Target, the enamine deaminase RidA from Alteromonas: MSVFAASGPVYFPKSSGAAYSKAVQVDNTLYISGLLGMGKGGFSDDFNTQMTQLMANLSSTLSDFNLTSADVFKCTVMIDDMANWAAFNKIYVSFFEPDRLPARSAFGSDGLPANALVELECLAYMPAKG
Starting binder, a nanobody of 121 residues: QVQLQESGGGLVQPGGSLRLSCAASGRTSGIIASSWFRQAPGKEREFVAVAFWGRTNAFYADSVQGRFTVSRDDAKNTVYLQMNSLKPEDTAVYYCAINVATDSGIAVDYWGQGTQVTVSA

Co-folded model of the target and the binder:
């Protein structure tokens, strides 16, 4: 059997022609681009609604790779106004199993793309193909 | 598509309880989250609660924490809001919503038409 199997990053493009990939796989790690809480009608002005949409978008993105929240092991959150930290944290935690919370970094920003209130970037484990 | 129908609203005395139901029909595979919102007369719609599929944890607005509970019956495709210790300020039209996964990475939301809850002083 050959031991010279090629491996390297696999780039999953966005359908909208964005300046970045939807995700990039390196070995067993899926690097998911930062997600916003955009719905079909745009962004809600209500933080809890926008945050719910963001987590739903993460779940929808994970399902494209046959993954769930259980496969996420690291997230970074950017919040436009840290007054929303408590609301962010409660919705975020409710998305994950209590015993499988990802590693996390969080910080406030001076604005986000498209005047979003919150952005979330996560890494997920992709098992080897069986 | 998905259609949502709320039920269980009505008139109740302060301190009483109500259980709202939200029945989903149509193409119900891929549900990610279920949420409850409410809108009192002359006020903007406000968030009440959210629960994500397959999780026992839920998030509640501070104004209802400890009094309201969200639950699901997956066999019936129905989401419930148990409202205890009701107060006059809980008077509102209550809406359920769900988020459904798509191939585009943007989850689609569906909304019910609302059910009136009135807590009389």
């Amino acid at each position: 059997m050959s031991v010279f199997a090629a491996s390297g990053p696999v780039y999953f493009p966005k359908s909208s022609g964005a300046a970045y990939s939807k995700a990039v796989q390196v070995d067993n790690t899926l690097y998911i681009s930062g997600l916003l809480g955009m719905g079909k009608g745009g962004f809600s002005d209500d933080f809890n609604t926008q945050m719910t949409q963001l987590m739903a978008n993460l779940s929808s993105t994970l399902s494209d790779f046959n993954l769930t929240s259980a496969d996420v092991f690291k997230c970074t959150v950017m919040i436009d106004d840290m007054a929303n930290w408590a609301a962010f944290n409660k919705i975020y935690v409710s998305f994950f199993e209590p015993d499988r919370l990802p590693a996390r970094s969080a910080f406030g920003s001076d604005g986000l793309p498209a005047n979003a209130l919150v952005e979330l970037e996560c890494l997920a484990y992709m098992p080897a193909k069986g | 598509q998905v259609q949502l129908q709320e039920s269980g609203g009505g008139l109740v005395q302060p301190g009483g309880s109500l259980r709202l139901s939200c029945a989903a029909s149509g193409r119900t595979s891929g549900i990610i989250a279920s949420s409850w919102f409410r809108q009192a007369p002359g006020k903007e719609r406000e968030f009440v609660a959210v629960a994500f599929w397959g999780r026992t944890n839920a998030f509640y607005a501070d104004s209802v924490q400890g009094r309201f509970t969200v639950s699901r019956d997956d066999a019936k495709n129905t989401v419930y809001l148990q409202m205890n210790s009701l107060k006059p300020e809980d008077t509102a039209v209550y809406y359920c919503a769900i988020n459904v996964a798509t191939d585009s990475g943007i989850a689609v939301d569906y909304w019910g038409q609302g059910t009136q809850v009135t807590v009389s002083a």

Residues are numbered sequentially along each chain as shown, so the nanobody numbers do not follow an antibody numbering scheme. Every structure and every outcome described here is computed; none has been measured at the bench.

The binder sits mainly on two helical stretches of the target. One runs from about Asn48 to Asp64 and offers small and polar side chains, among them Gln53, Ala56, Ser59 and Ser60, with Met55 as a greasy exception. The other, from Lys90 to Phe95, adds a positive charge and two hydrophobic residues, Ile91 and Phe95. Loops around Met38 to Lys40 and at Phe96 and Glu97 complete the site.

In the starting model, all three of the binder's loops (the CDRs) take part. Ile32 in CDR1 rests on the target's Ala56, Ser59 and Ser60. In CDR2, Phe52 reaches Met55, Ile91 and Phe95, Arg55 pairs with Glu97, and Phe59 lies against Lys90 and Ile91. In CDR3, Asn99 and Ala107 meet Ala56, Ile106 covers Met38 and Gly39, and Val108 touches Lys40. Framework residues help too: Phe37 and Phe47 lie near Thr49 and Asn48, and Asp62 forms a salt bridge with Lys90.

Each mutant below is compared with the best design so far, which at first is this starting binder.

## Mutant 1: F52Y and D103S

Two replacements come together. The binder's Phe52, in CDR2, is buried against the target's Met55, Ile91 and Phe95, and F52Y adds a hydroxyl to its ring. Asp103, in CDR3, only grazes the target's Asp64, and D103S removes its charge.

According to the structural model, the pair decreases binding to the target by a large margin, so neither replacement is kept. The model finds no placement it trusts, which leaves no new contacts to read. One possible reason is that the added hydroxyl is poorly suited to a greasy pocket, but this mutant cannot separate the two changes.

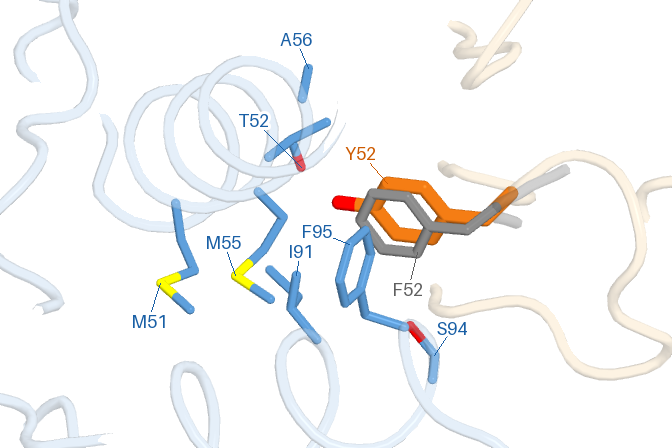
F52Y beside the target's Met55, Ile91 and Phe95, with the old side chain in gray, the new one in orange and the target's residues in blue. Here and below, any dashes link polar atoms that lie close in one sampled model; the discussion ignores those that don't recur across predictions.

## Mutant 2: F52M

Position 52 changes again, this time alone. Phe52 still fills the space between the target's Met55, Ile91 and Phe95, and F52M puts a flexible, unbranched side chain there. It remains hydrophobic but is no longer aromatic.

If this binder is edited by F52M, it is predicted to bind the target far less strongly, and Phe52 stays. Again the model settles on no reliable arrangement. The likely lesson is that hydrophobicity alone is not enough here, and that the flat, rigid ring matters.

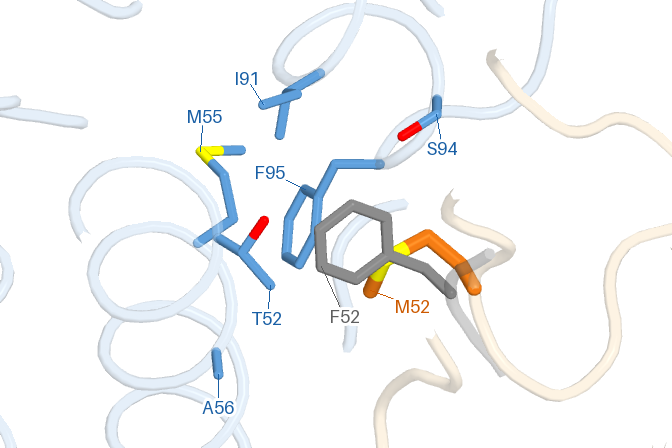
F52M beside the target's Met55, Ile91 and Phe95.

## Mutant 3: N99T and I106L

Both replacements are in CDR3. Asn99 lies against the target's Ala56, and N99T swaps its amide for a smaller, branched side chain. Ile106 covers the target's Met38 and Gly39, and I106L keeps the size and greasiness but moves the branch point.

Once both are made, the binder is expected to grip the target much more loosely than the best design so far does. Both are dropped. With no dependable pose, the model shows no replacement contacts. A change of shape at either position could be to blame, and the pair does not say which.

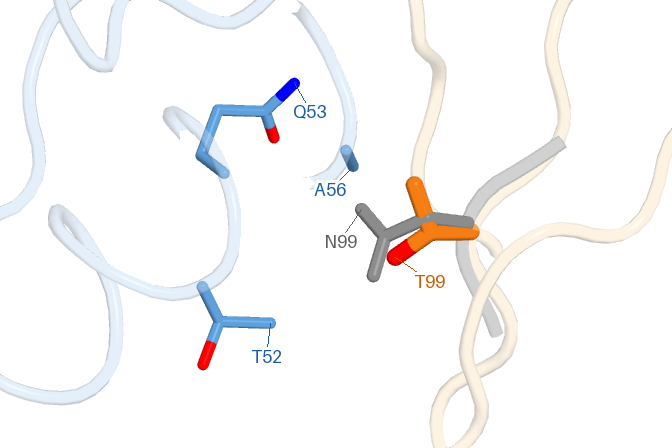
N99T laid onto the earlier design's pose, near the target's Thr52, Gln53 and Ala56.

## Mutant 4: A107L

Ala107, in CDR3, sits close to the target's helix. Its backbone hydrogen-bonds to the target's Gln53 and Asn57, while its small side chain rests on Ala56. A107L puts a much bulkier side chain in that spot.

On the matter of A107L, predicted binding suffers badly, and Ala107 is retained. No trustworthy pose emerges. The probable reason is size: a large side chain may not fit where the two backbones come so close.

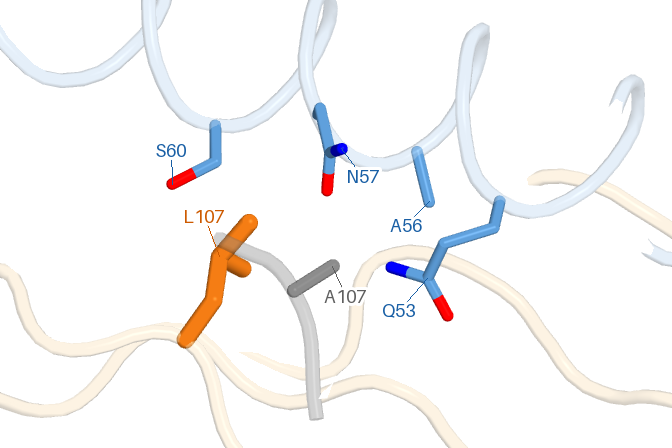
A107L near the target's Gln53, Ala56, Asn57 and Ser60.

## Mutant 5: R55Q

Arg55, in CDR2, hydrogen-bonds to the target's Ser69, forms a salt bridge with Glu97 and lies along Phe95 and Phe96. R55Q gives up the positive charge for a shorter, neutral amide.

Think of R55Q as a predicted upgrade to binding. It is carried forward, and the best design so far now has Gln55. The new side chain keeps the bond to Ser69, adds one to the backbone of Phe95, and still packs against that residue's ring, while the salt bridge goes. Elsewhere, the binder's Asp103 and Asp109 gain hydrogen bonds to the target's Lys22 and Lys40. An amide may simply suit this polar edge well enough to do without the charge pair, though the gains elsewhere may contribute.

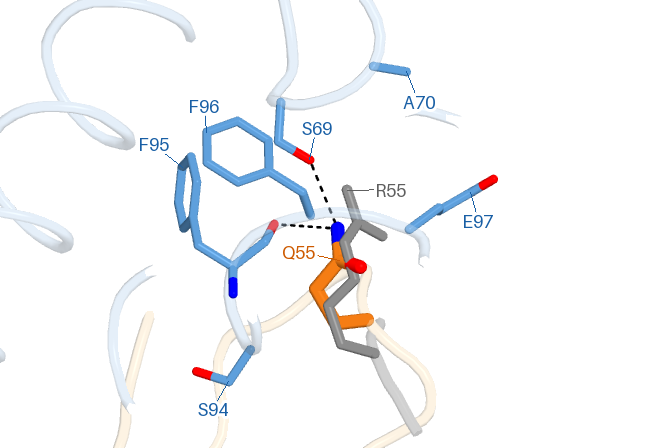
R55Q near the target's Ser69, Phe95, Phe96 and Glu97.

## Mutant 6: T102S

Thr102, in CDR3, meets the target through its backbone, which hydrogen-bonds to Ser60. T102S trims one methyl group from the side chain.

With T102S in place, the binder appears to match the best design so far in predicted binding, so the design stays as it was, with Thr102. Ser102 makes the same backbone bond to Ser60. That probably explains the result, since the contact does not depend on the part that changed.

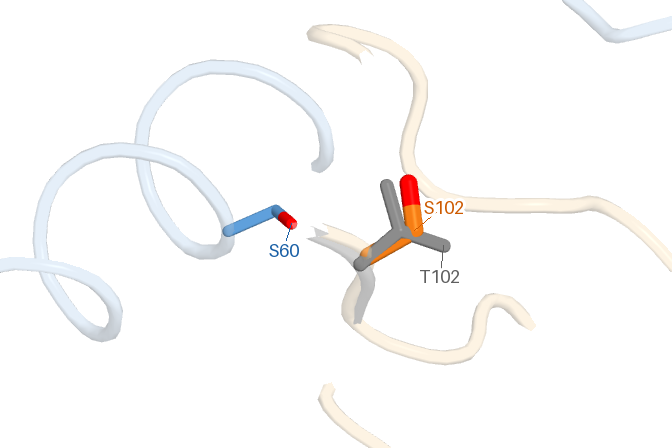
T102S beside the target's Ser60.

## Mutant 7: N99T

N99T returns, now alone and in the design with Gln55. Here Asn99 hydrogen-bonds to the target's Gln53 as well as resting on Ala56.

According to the structural model, N99T decreases binding to the target, and Asn99 is kept. Thr99 makes only slight contact with Ala56 and has no bond to Gln53. Contacts to the target's Lys22 and Lys40 from Asp103, Val108 and Asp109 also vanish, although the binder's Phe59 picks up Asn48. The likely reason is that threonine is too small to replace what asparagine was doing here.

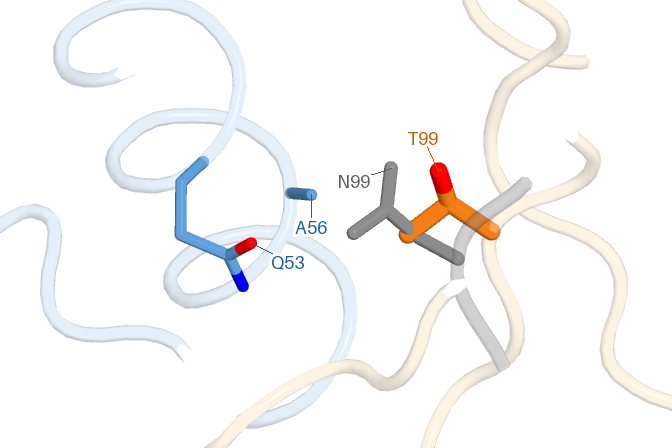
N99T near the target's Gln53 and Ala56.

## Mutant 8: F52Y and A107Y

Two positions seen before change together. Phe52 now packs on the target's Met55 and Phe95, and F52Y again adds a hydroxyl. Ala107 still bonds to Gln53 and Asn57 through its backbone, and A107Y places a large aromatic side chain over Ala56.

If this binder is edited by both replacements, it is predicted to bind the target far less strongly. Neither is adopted. The model again offers no pose worth interpreting. Bulk at position 107 is a reasonable suspect, since leucine also fails there, but F52Y may share the blame.

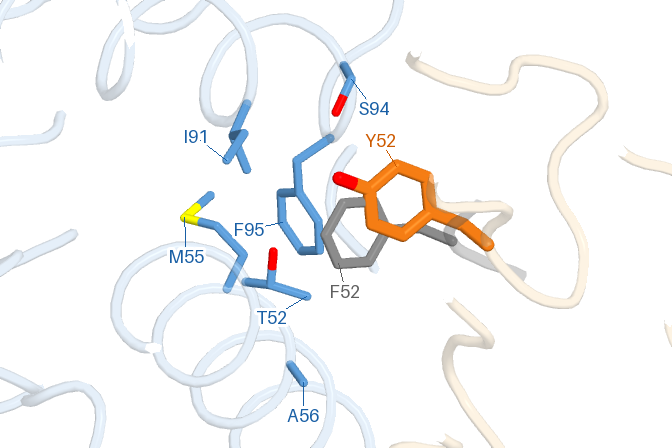
F52Y laid onto the earlier design's pose, near the target's Met55, Ile91 and Phe95.

## Mutant 9: I32V and V108F

Ile32, in CDR1, touches the target's Ala56, Ser59 and Ser60, and I32V shortens it by one carbon. Val108, in CDR3, lies against the target's Lys40, and V108F exchanges it for a broad aromatic ring.

Once both are made, the binder is expected to grip the target more tightly than the best design so far does. Both are carried forward. Val32 keeps Ala56 and Ser59 but lets go of Ser60. Phe108 still covers Lys40, now joined by the binder's Tyr110, while Asp109 loses its bond to that lysine. An aromatic ring can pack well against a lysine side chain, which may favor V108F, but the two replacements were not tested apart.

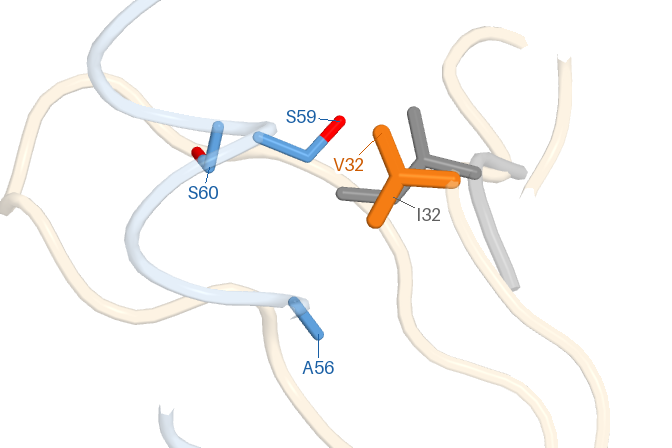
I32V near the target's Ala56, Ser59 and Ser60.

## Mutant 10: F108K

The new Phe108 is itself replaced. It lies against the target's Lys40, and F108K puts a second lysine opposite the first.

On the matter of F108K, predicted binding suffers, and Phe108 remains. Lys108 still contacts Lys40, and Asp109 regains its hydrogen bond there, but Tyr110 moves off. The simplest explanation is that two positive charges repel each other where an aromatic ring had been comfortable.

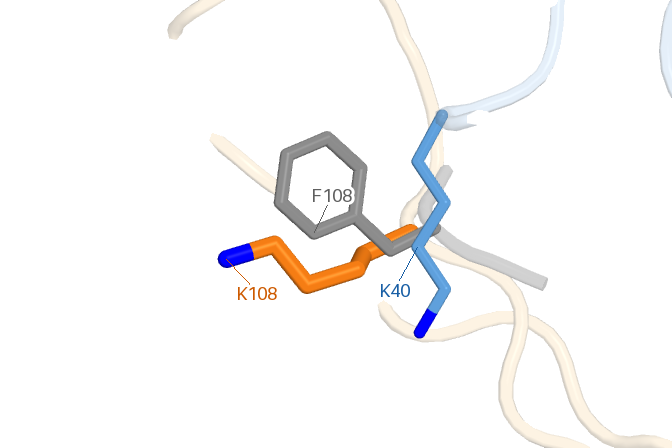
F108K beside the target's Lys40.

## Mutant 11: D103S

D103S reappears, this time by itself. In the current model Asp103 makes only glancing contact with the target's Lys22 and Asp64.

Think of D103S as a predicted neutral replacement for binding. The best design so far is left unchanged, with Asp103. The backbone of Ser103 forms a hydrogen bond to Lys22, yet no clear benefit follows. Because the aspartate's side chain had little hold on the target, losing it probably costs little.

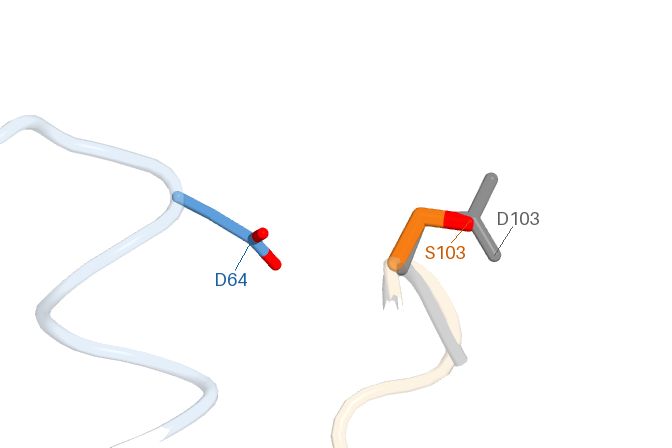
D103S near the target's Asp64.

## Mutant 12: G30S

Gly30, in CDR1, has no lasting contact with the target. G30S adds a small polar side chain.

With G30S in place, the binder appears to match the best design so far in predicted binding, and Gly30 stays. Ser30 finds no stable partner on the target either. The position is probably just too remote for so small a change to matter.

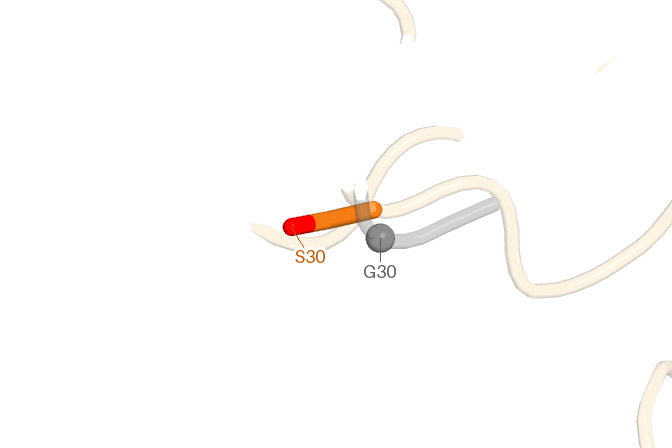
G30S, with no target residue close enough to be drawn.

## Mutant 13: Q55R

Q55R restores the original arginine in the present design. Gln55 currently hydrogen-bonds to the target's Ser69 and to the backbone of Phe95 and Glu97, and packs on Phe95 and Phe96.

According to the structural model, Q55R leaves binding to the target about unaffected, so Gln55 is kept. Arg55 gives up those hydrogen bonds, regains its salt bridge with Glu97, and packs along Phe95, Phe96 and Glu97. One set of polar contacts seems to make up for the other. The advantage glutamine showed earlier may therefore depend on the rest of the design.

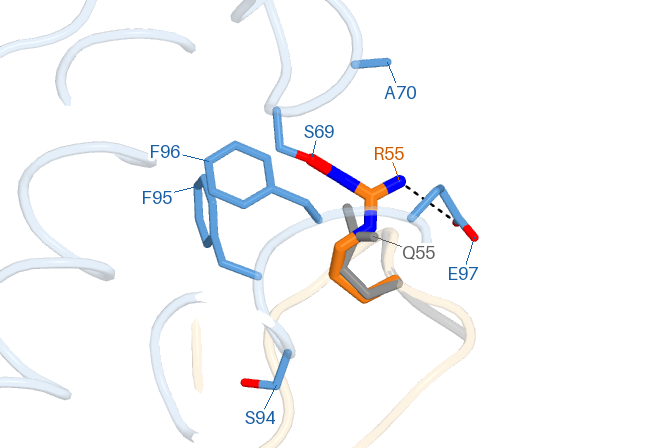
Q55R near the target's Ser69, Phe95, Phe96 and Glu97.

## Mutant 14: N99Y

Asn99 hydrogen-bonds to the target's Gln53 and rests on Ala56. N99Y replaces it with a large aromatic side chain that also carries a hydroxyl.

If this binder is edited by N99Y, it is predicted to bind the target more strongly. The replacement is carried forward. Tyr99 spreads over Thr52, Gln53 and Ala56, and the binder's Phe37 gains Asn48. In exchange, Val32 releases Ala56 and Phe52 releases Ile91. The larger contact surface of tyrosine probably outweighs the lost hydrogen bond.

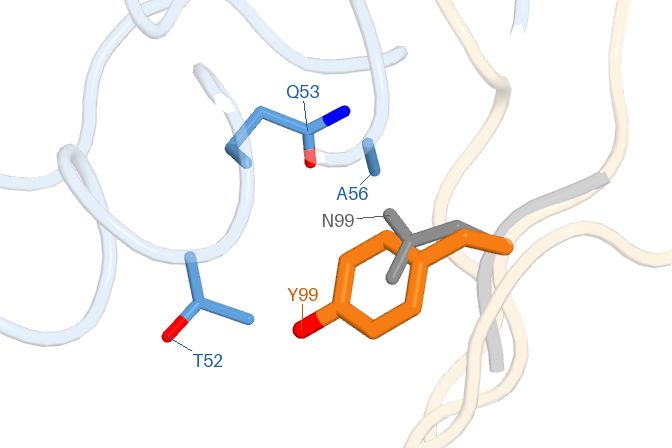
N99Y near the target's Thr52, Gln53 and Ala56.

## Mutant 15: V50L and Y99M

Val50, in CDR2, packs on the target's Thr52, and V50L lengthens it. Tyr99 covers Thr52, Gln53 and Ala56, and Y99M replaces its ring with a flexible chain.

Once both are made, the binder is expected to grip the target far more loosely than the best design so far does. Val50 and Tyr99 stay. Leu50 adds Ile91, and Met99 keeps Gln53 and Ala56 but not Thr52. Phe37 loses Asn48 and Thr49, and Phe59 loses Ser94. Losing the aromatic ring may hurt, but so many contacts survive that they do not fully account for so large a drop.

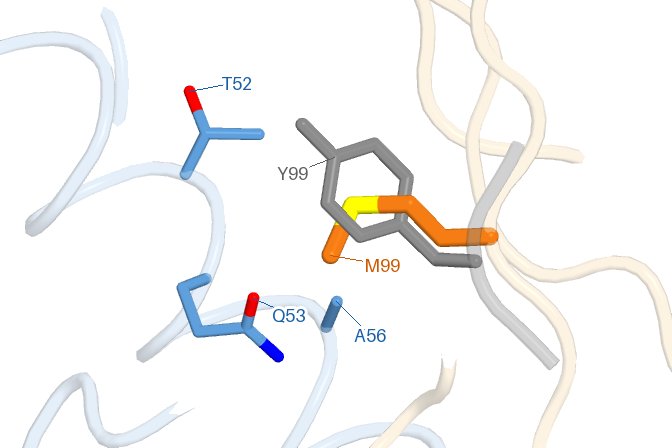
Y99M near the target's Thr52, Gln53 and Ala56.

## Mutant 16: F59D and G105T

Phe59, in CDR2, packs on the target's Lys90, Ile91 and Ser94, and F59D trades its ring for a negative charge. Gly105, in CDR3, just brushes Leu35, Asn57 and Thr61, and G105T gives it a side chain.

On the matter of F59D with G105T, predicted binding is about unaffected, and neither is adopted. Asp59 forms a salt bridge with Lys90 but loses Ile91 and Ser94. Thr105 hydrogen-bonds to Lys14 and packs on Lys22 and Leu35. Charge pairing may offset the lost hydrophobic contact, though G105T could be hiding a cost.

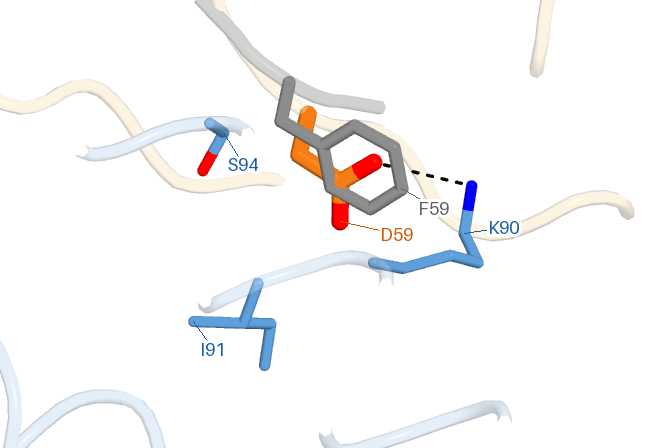
F59D near the target's Lys90, Ile91 and Ser94.

## Mutant 17: F59L and Y99R

Phe59 still packs on the target's Lys90, Ile91 and Ser94, and F59L keeps it hydrophobic without the ring. Tyr99 still covers Thr52, Gln53 and Ala56, and Y99R brings in a long, charged side chain.

Think of this pair as a large predicted downgrade to binding. Both replacements are set aside. The model reaches no reliable pose, so the new side chains cannot be placed. Arginine offers no aromatic face to the helix, which may be the problem, but F59L cannot be cleared.

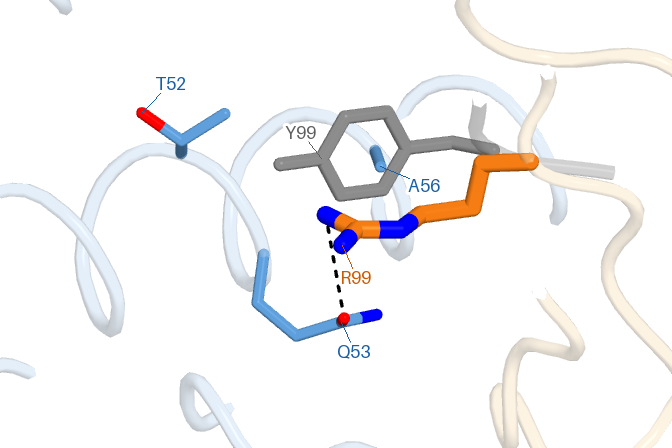
Y99R near the target's Thr52, Gln53 and Ala56.

## Mutant 18: S104Y

Ser104, in CDR3, lightly touches the target's Lys14 and Ser15. S104Y puts a large aromatic side chain at this margin of the site.

With S104Y in place, the binder appears to match the best design so far in predicted binding, and Ser104 stays. Tyr104 holds no steady contact with the target. Around it, Asp103 loses its bond to Lys22, and Ile106 leaves Met38 and Gly39 for Asn57, while Val32 regains Ala56. These shifts do not clearly explain why the prediction stays level.

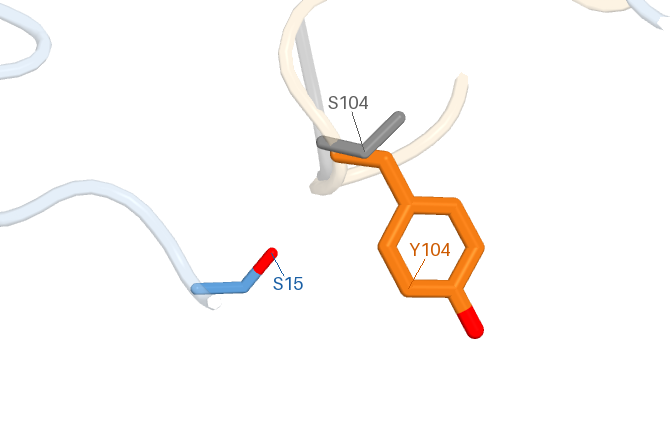
S104Y near the target's Ser15.

## The overall best design

The best design overall is the one reached with N99Y. It carries four replacements relative to the start, I32V, R55Q, N99Y and V108F, and is predicted to bind far more strongly than the starting binder.

Final binder: QVQLQESGGGLVQPGGSLRLSCAASGRTSGIVASSWFRQAPGKEREFVAVAFWGQTNAFYADSVQGRFTVSRDDAKNTVYLQMNSLKPEDTAVYYCAIYVATDSGIAFDYWGQGTQVTVSA

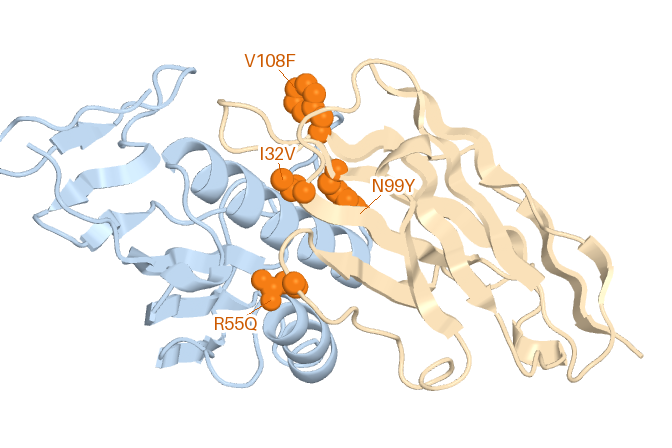
The whole final complex, with the target in pale blue, the binder in pale orange and the side chains that differ from the start as orange spheres.

## What this target wants from a binder

The predictions favor an aromatic anchor at position 52, where phenylalanine meets the target's Met55 and Phe95. Methionine fails there alone, and tyrosine fails in both pairs that include it. They also favor a broad aromatic at 99, lying over Thr52, Gln53 and Ala56. Tyrosine beats asparagine, which beats threonine; methionine and arginine look poor, but each was tried only alongside another change.

Position 107 should stay small, so that its backbone can reach Gln53 and Asn57. Opposite Lys40, position 108 appears to want an aromatic ring and not another positive charge. At 55, a side chain able to make polar contacts with Ser69, the Phe95 backbone or Glu97 seems to be enough, with glutamine or arginine preferred according to the surrounding design.

Other positions are more forgiving or less clear. Serine is tolerated at 102 and 103, and the changes tried at 30 and 104 make little difference. At 59, aspartate near Lys90 is acceptable alongside G105T, while leucine remains in doubt. Above all, the predictions advise against crowding the close backbone contact at 107 or giving up the ring at 52.